Student: The target is a head-tail connector protein from Hymenobacter: MPLPITLADAKAQCRIPDRDTAEDALLQSYLVVAGAVFEKLSKRSFDATGDEALTAGELAIAGQWLLLMVAHLYDTRQPVITDVRAVSVEVPKTLDFLMDLIRVPSL

The starting design is a 93-residue minibinder: SEDSPRDFLKKLRDLFKENRDDDDDDNEFAKQLKKLLDNPELYKKDPKSFKDALKKLIDTEEFAKLVADNPKLLAKIVKLMIDAYDEIEKAQQ

This is the structural model for those sequences.
Amino acid sequence: MPLPITLADAKAQCRIPDRDTAEDALLQSYLVVAGAVFEKLSKRSFDATGDEALTAGELAIAGQWLLLMVAHLYDTRQPVITDVRAVSVEVPKTLDFLMDLIRVPSL
Amino acid sequence: SEDSPRDFLKKLRDLFKENRDDDDDDNEFAKQLKKLLDNPELYKKDPKSFKDALKKLIDTEEFAKLVADNPKLLAKIVKLMIDAYDEIEKAQQ
């Protein structure tokens, strides 16, 4: 189940040149964390089909959410910040705004 | 003072018009946007009203096509959304 953004997109967001691969593994792990946090908070799944699938507009907004989350994880990376539990405790207000545009209303 | 949420909607209208393949204003996105511009209470009342208005705009086929055709435009629109939301939230406090 592919995320709507790539490692290259995440590197661009963090202002890391494509040729600089020193932190690719770290950024890939942030993508995994960001995707998992998104699905948990939104109650939406990137694997959903039919009526439960994210619409093209929603996927676009989710992509922006993921980019901002990865940049947040990258900018604030300390041992406690890389823990998924720590991320779920301190989600920036801006990211919460975008999440509300996608979240299933019946939560 | 500056009406940031209304300015955002006007900017979004201009961006939408500038970046379309056709000039047909008879579409759901344009109708929703005109409704909001004509009825400020639908988006300025509180932060929830603004988010509800945005949900309606992003759920249109026209929005989806615009951002698919113009990926760099999406990032700009999101920044404008957040700036406008921040102003509505500050006004509540």
């Amino acid at each position: 189940m592919p995320l709507p953004i790539t490692l290259a997109d995440a590197k661009a967001q963090c202002r890391i040149p494509d040729r600089d691969t020193a932190e690719d593994a770290l950024l890939q792990s942030y993508l995994v964390v960001a995707g998992a946090v998104f699905e948990k908070l939104s109650k939406r799944s990137f694997d959903a089909t039919g009526d439960e699938a994210l619409t093209a507009g929603e996927l676009a907004i989710a992509g922006q959410w993921l980019l901002l989350m990865v940049a947040h994880l990258y900018d604030t990376r300390q041992p406690v910040i890389t823990d998924v539990r720590a991320v779920s405790v301190e989600v920036p207000k801006t990211l919460d705004f975008l999440m509300d545009l996608i979240r299933v209303p019946s939560l | 003072s500056e009406d940031s949420p209304r300015d955002f909607l006007k900017k979004l209208r201009d961006l939408f018009k500038e970046n379309r393949d056709d000039d047909d204003d008879d579409n759901e996105f344009a109708k929703q946007l005109k409704k909001l511009l004509d009825n400020p209470e639908l988006y300025k009342k509180d932060p929830k009203s603004f988010k509800d208005a945005l949900k309606k705009l992003i759920d249109t086929e026209e929005f989806a096509k615009l951002v698919a055709d113009n990926p760099k435009l999406l990032a700009k629109i999101v920044k404008l959304m957040i700036d406008a939301y921040d102003e509505i939230e500050k006004a509540q406090q």

Where do they meet?

Tutor: Every structure and binding effect we discuss is computed rather than measured. Binder helices 4 and 6 cover a hydrophobic patch formed by the target's Phe97, Leu98 and Leu101, with Leu54, Met81, Ile82 and Tyr85 gathered around that phenylalanine. Binder helix 5 rests against target Ala56 and Gly57. The binder's Lys51 and Glu89 form salt bridges with target Asp100 and Lys93, respectively.

Student: Would the binder bind better or worse after p.Phe50Tyr + p.Ile58Pro?

Tutor: Far worse, by prediction. Binder Phe50 has no steady target contact, and Ile58 only grazes target Gly57, Ile61 and Leu101. The candidate has no reliable placement on the target. Proline may disrupt helix 4, since it cannot donate a backbone hydrogen bond, but the two effects cannot be separated.

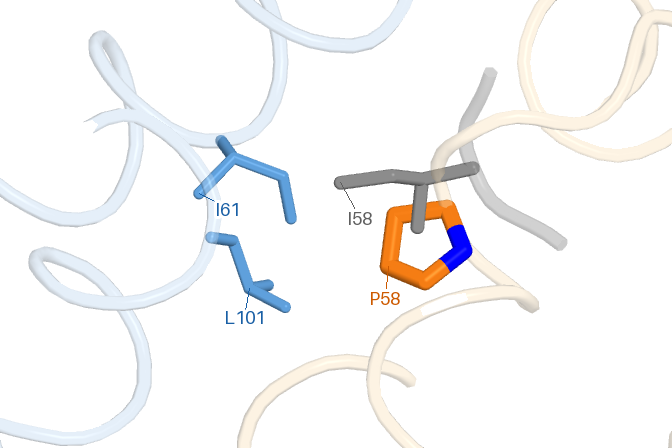
The p.Ile58Pro substitution near target Ile61 and Leu101, with the old side chain gray, the new one orange and target residues blue. Each close-up shows one of several predicted models, with close polar atoms joined by dashes; the text counts only contacts that most of the models share.

Student: Suppose p.Leu33Ile were present. Would this be a poorer binder?

Tutor: No, it is predicted to be about as good as before. Neither side chain makes steady target contact from this position in helix 2. The starting design remains the running best.

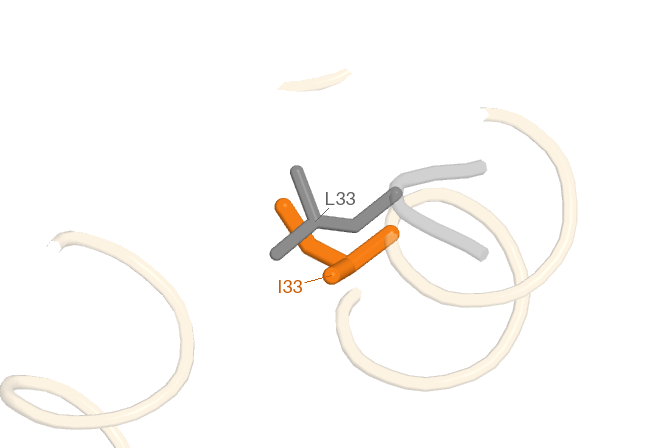
The p.Leu33Ile substitution, with no target residue close enough to draw.

Student: Does p.Ala64Trp + p.Leu74Tyr improve recognition of the target?

Tutor: No, predicted recognition worsens greatly. Binder Ala64 sits against target Ala56, and Leu74 against target Ala60 and Gln64. Large aromatic rings may crowd these places, though the candidate yields no trustworthy bound arrangement to confirm that.

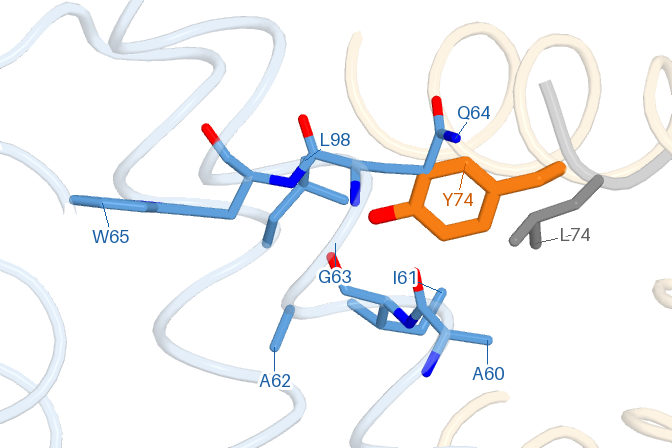
The p.Leu74Tyr substitution, laid onto the earlier design's pose, near target Ala60, Ile61, Gln64 and Trp65.

Student: Would binding be better or worse after p.Leu74Phe + p.Met81Glu + p.Tyr85Phe?

Tutor: It is expected to be much worse, and the new contacts are uncertain. Binder Met81 and Tyr85 originally touch target Phe97. Burying a charged glutamate beside that ring is plausibly costly, but added bulk at binder position 74 or the lost hydroxyl at 85 could contribute.

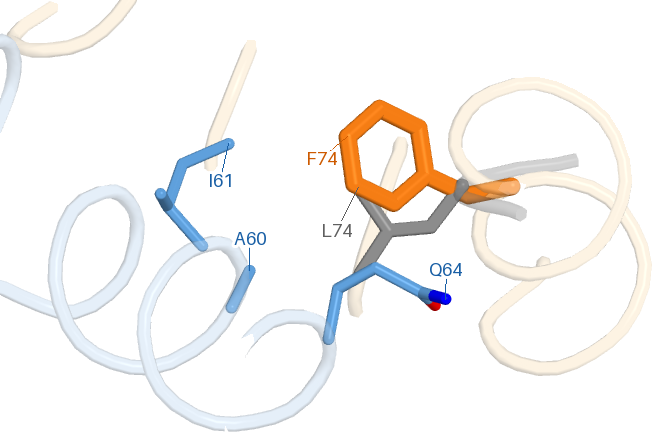
The p.Leu74Phe substitution beside target Ala60, Ile61 and Gln64.

Student: Suppose the binder carried p.Asp59Glu + p.Ala64Phe. Would it be poorer?

Tutor: Yes, far poorer in the prediction, with no dependable docking. Binder Asp59 lies near the target's similarly negative Glu58, and glutamate keeps that charge. Phenylalanine again puts a ring where a small alanine meets target Ala56, so crowding is a reasonable suspicion.

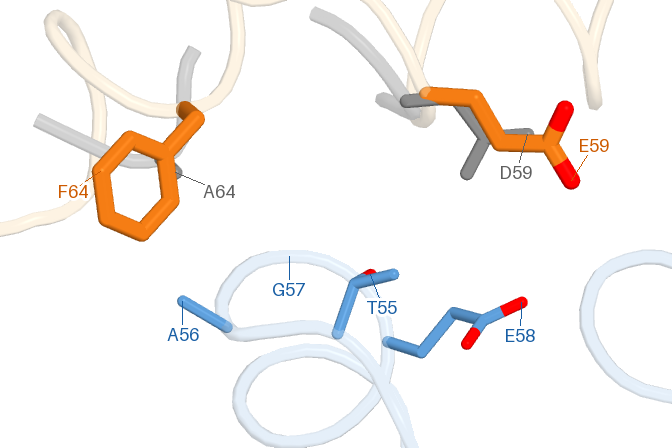
The p.Asp59Glu + p.Ala64Phe substitutions near target Thr55, Ala56, Gly57 and Glu58.

Student: Does p.Asn27Ser + p.Leu42Lys + p.Asp59Asn confer improved recognition?

Tutor: Yes, predicted recognition improves, and this becomes the running best. The binder's neutral Asn59 hydrogen-bonds to target Thr55 and rests against Glu58, although binder Lys51 loses touch with target Leu101. Binder positions 27 and 42 have no steady contact before or after. Relief of charge repulsion and the new bond are the likeliest explanation, though that substitution is not isolated.

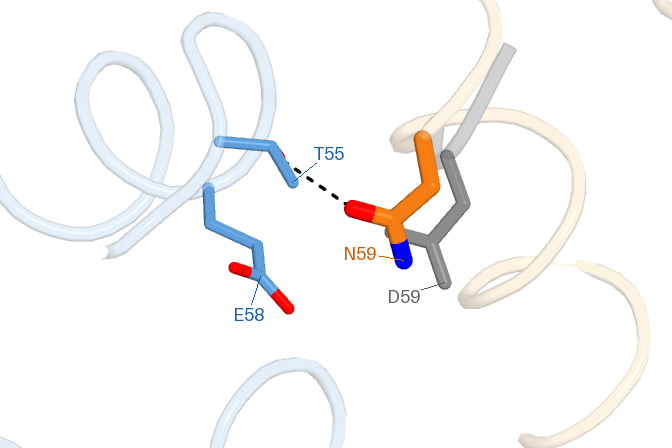
The p.Asp59Asn substitution beside target Thr55 and Glu58.

Student: Would that design bind better or worse after p.Asp69Gly?

Tutor: Better, as modelled, so glycine is carried forward. Neither residue at this loop position steadily touches the target, but binder Phe50 gains contact with target Phe97. Glycine might ease the turn into helix 6; the contacts alone do not settle the cause.

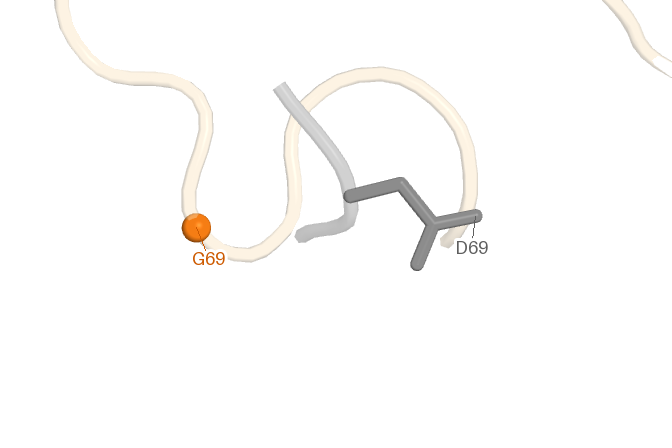
The p.Asp69Gly substitution, with the old binder laid onto the new pose and no target residue near enough to draw.

Student: Suppose p.Phe50Tyr + p.Val78Phe + p.Ile82Met were present. Would binding suffer?

Tutor: Yes, predicted binding suffers badly. Binder Tyr50 still meets target Phe97. Phe78 adds target Ile61 to valine's contacts with Gln64 and Leu98, and Met82 adds target Lys93. However, binder Leu74 loses target Gln64. The larger ring at 78 may disturb neighbouring packing, and extra contacts need not mean a better fit.

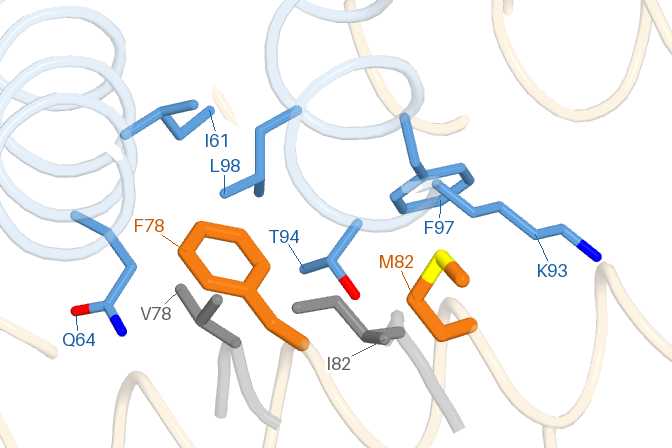
The p.Val78Phe + p.Ile82Met substitutions among target Ile61, Gln64, Lys93, Phe97 and Leu98.

Student: Does p.Phe50Ile + p.Asn59Phe + p.Phe63Ile improve recognition?

Tutor: No, computed recognition falls sharply, and no convincing complex emerges. Phenylalanine cannot reproduce binder Asn59's hydrogen bond to target Thr55. The other substitutions remove the rings lying against target Phe97 and Gly57. Any of these losses could matter.

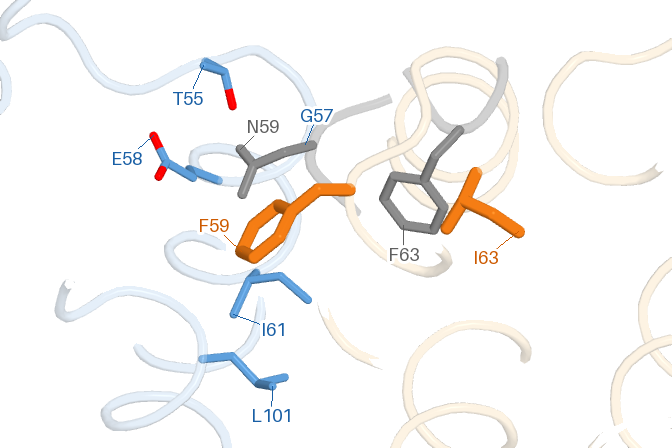
The p.Asn59Phe + p.Phe63Ile substitutions near target Thr55, Gly57, Glu58 and Ile61.

Student: Would binding be better or worse after p.Lys44Ala + p.Leu74Ala + p.Tyr85His?

Tutor: Worse, according to the prediction. Binder Ala74 keeps target Gln64 but loses Ala60, while binder Val67 and Phe63 pick up target Ala60 and Ile61, respectively. His85 retains tyrosine's contact with target Phe97, and binder position 44 has no steady contact either way. These shifts identify no clear culprit.

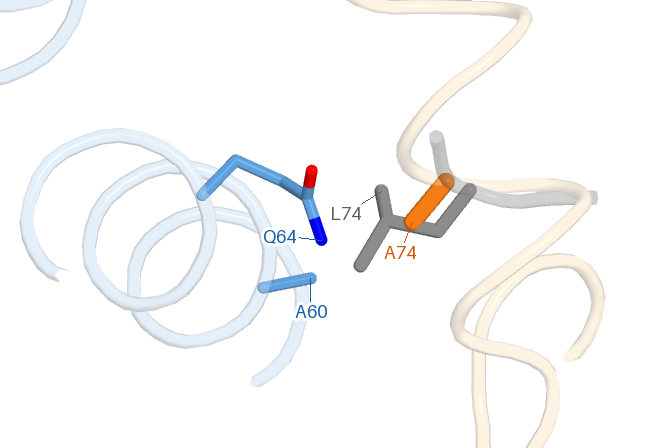
The p.Leu74Ala substitution beside target Ala60 and Gln64.

Student: Suppose the substitutions were p.Pro71Leu + p.Ile82Tyr + p.Tyr85His. Would the binder be poorer?

Tutor: No, it is predicted to be better, and all three join the running best. Binder Leu71 reaches target Asp9 and Leu67, where proline has no steady contact. Tyr82 keeps target Thr94 and Phe97 and adds Lys93. His85 stays on target Phe97, although binder Phe50 leaves it. Broader packing along helix 6 may explain the gain, but no single substitution can take the credit.

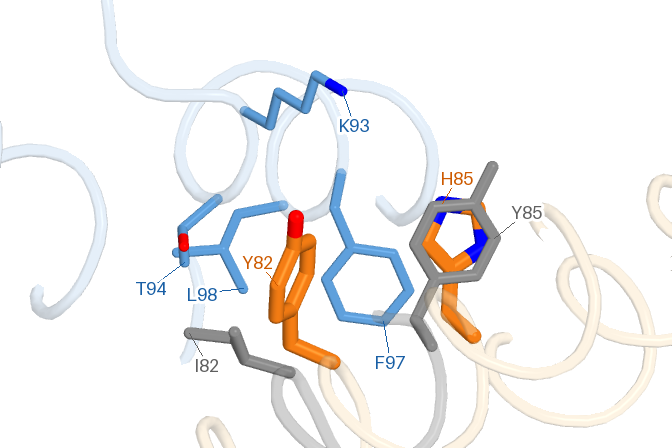
The p.Ile82Tyr + p.Tyr85His substitutions beside target Lys93, Thr94, Phe97 and Leu98.

Student: Does p.Leu74Ala alone now improve recognition?

Tutor: No, predicted recognition is essentially unaffected, and leucine stays. Alanine again gives up target Ala60, which binder Val67 takes over, while binder Leu71 gains a backbone hydrogen bond to target Gln64. Those gains may offset the shorter side chain.

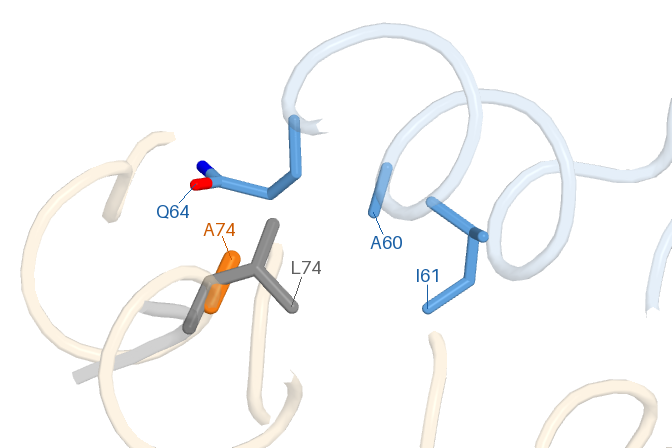
The p.Leu74Ala substitution near target Ala60, Ile61 and Gln64.

Student: Would the binder do better or worse with p.Lys55Tyr + p.Phe63His + p.Ala75Leu?

Tutor: Far worse, as computed, with its position on the target unresolved. In the running best, Lys55 lies against target Leu101, Phe63 covers target Gly57, and Ala75 just brushes target Gln64. A more polar ring at 63 or extra bulk at 55 or 75 could spoil the fit.

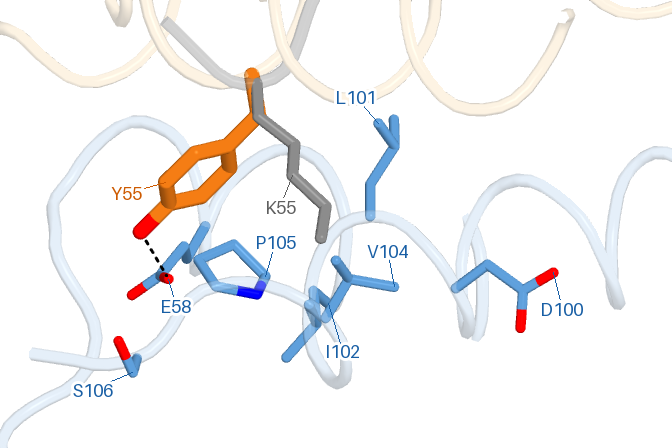
The p.Lys55Tyr substitution with nearby target residues including Glu58, Asp100 and Leu101.

Student: Suppose p.Lys55Arg + p.Leu74Met were present. Would this be a poorer binder?

Tutor: No, a better one by prediction, and it becomes the running best. Arg55 keeps target Leu101 and restores a hydrogen bond to the target's Asp100 backbone, which lysine makes in the starting design but later loses. Met74 adds target Ile61 to Ala60 and Gln64, and binder Leu71 gains its backbone bond to target Gln64. Flexible methionine may follow this surface more closely than leucine, though either substitution could drive the gain.

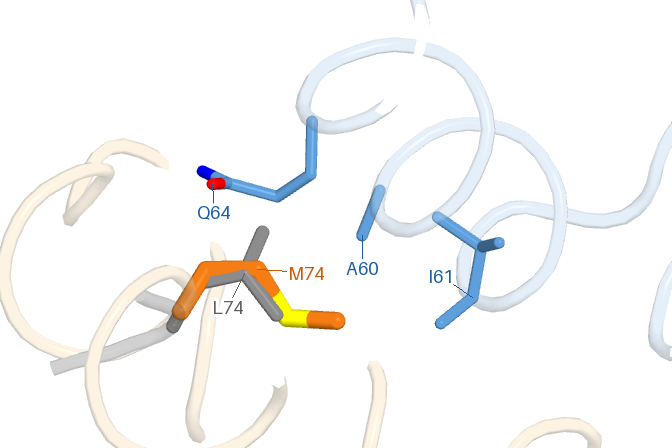
The p.Leu74Met substitution beside target Ala60, Ile61 and Gln64.

Student: Does p.Met74Arg + p.Val78Ser confer improved recognition?

Tutor: No, modelled recognition worsens. Arg74 hydrogen-bonds to the target's Gln64 and Ala60 backbone but loses Ile61. Ser78 only skims target Gln64 and Leu98, which valine packs against. Binder Leu71 also loses target Leu67 and its bond to Gln64, although binder Phe63 gains target Ile61. The new hydrogen bonds apparently fail to repay the lost hydrophobic packing.

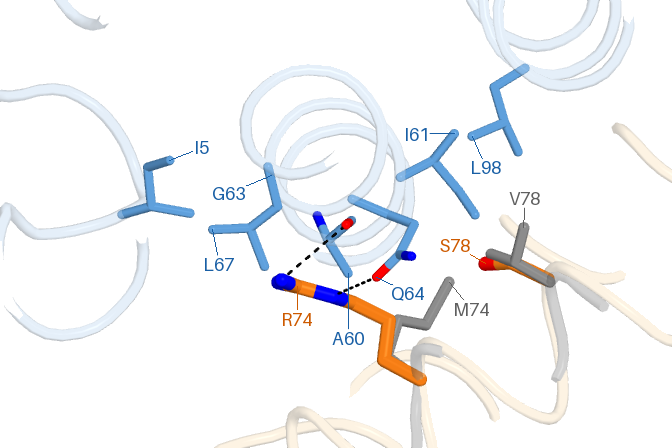
The p.Met74Arg + p.Val78Ser substitutions among target Ala60, Ile61, Gln64, Leu67 and Leu98.

Student: Would binding be better or worse after p.Leu71Phe + p.Ala75Gln + p.Val78Gln?

Tutor: Worse, the prediction suggests. Phe71 keeps target Asp9 and Leu67 and adds Ile5, but loses the backbone bond to target Gln64. Binder Gln75, like alanine, makes only glancing contact. Gln78 hydrogen-bonds to target Gln64 and adds Thr94, yet places a polar amide beside the target's hydrophobic Leu98, which may be costly.

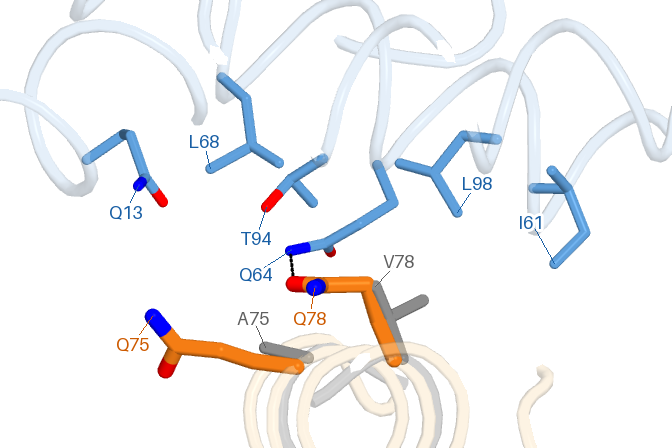
The p.Val78Gln + p.Ala75Gln substitutions near target Gln13, Gln64, Thr94 and Leu98.

Student: Which design is best overall?

Tutor: The one carrying p.Asn27Ser + p.Leu42Lys + p.Lys55Arg + p.Asp59Asn + p.Asp69Gly + p.Pro71Leu + p.Leu74Met + p.Ile82Tyr + p.Tyr85His. It is predicted to bind far better than the start, with a confidently modelled interface. Its sequence is: SEDSPRDFLKKLRDLFKENRDDDDDDSEFAKQLKKLLDNPEKYKKDPKSFKDALRKLINTEEFAKLVAGNLKLMAKIVKLMYDAHDEIEKAQQ

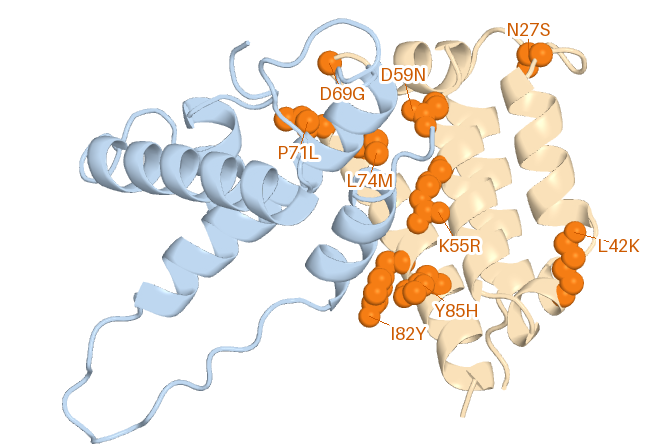
The whole final complex, with the target pale blue, the binder pale orange and side chains that differ from the start as orange spheres.

Student: What does this target want from a binder?

Tutor: The predictions favor hydrophobic and ring-shaped side chains around target Phe97, supplied by binder Leu54, Met81, Tyr82 and His85, with compact, nonpolar Val78 against target Leu98. Binder Ile58 and flexible Met74 cover target Ile61, and Leu71 extends the interface to target Asp9 and Leu67. Binder Phe63 and small Ala64 suit target Gly57 and Ala56, while glycine is favored in the binder's loop at 69.

Near the target's acidic residues, they favor positive Lys51 and Arg55 facing Asp100, and neutral, hydrogen-bonding Asn59 facing Thr55 and Glu58.

They argue against proline at binder position 58, negative charge at 59 or 81, large rings at 64 or 74, and polar or bulky replacements at 78. Those warnings come from candidates with several substitutions, so each remains an inference.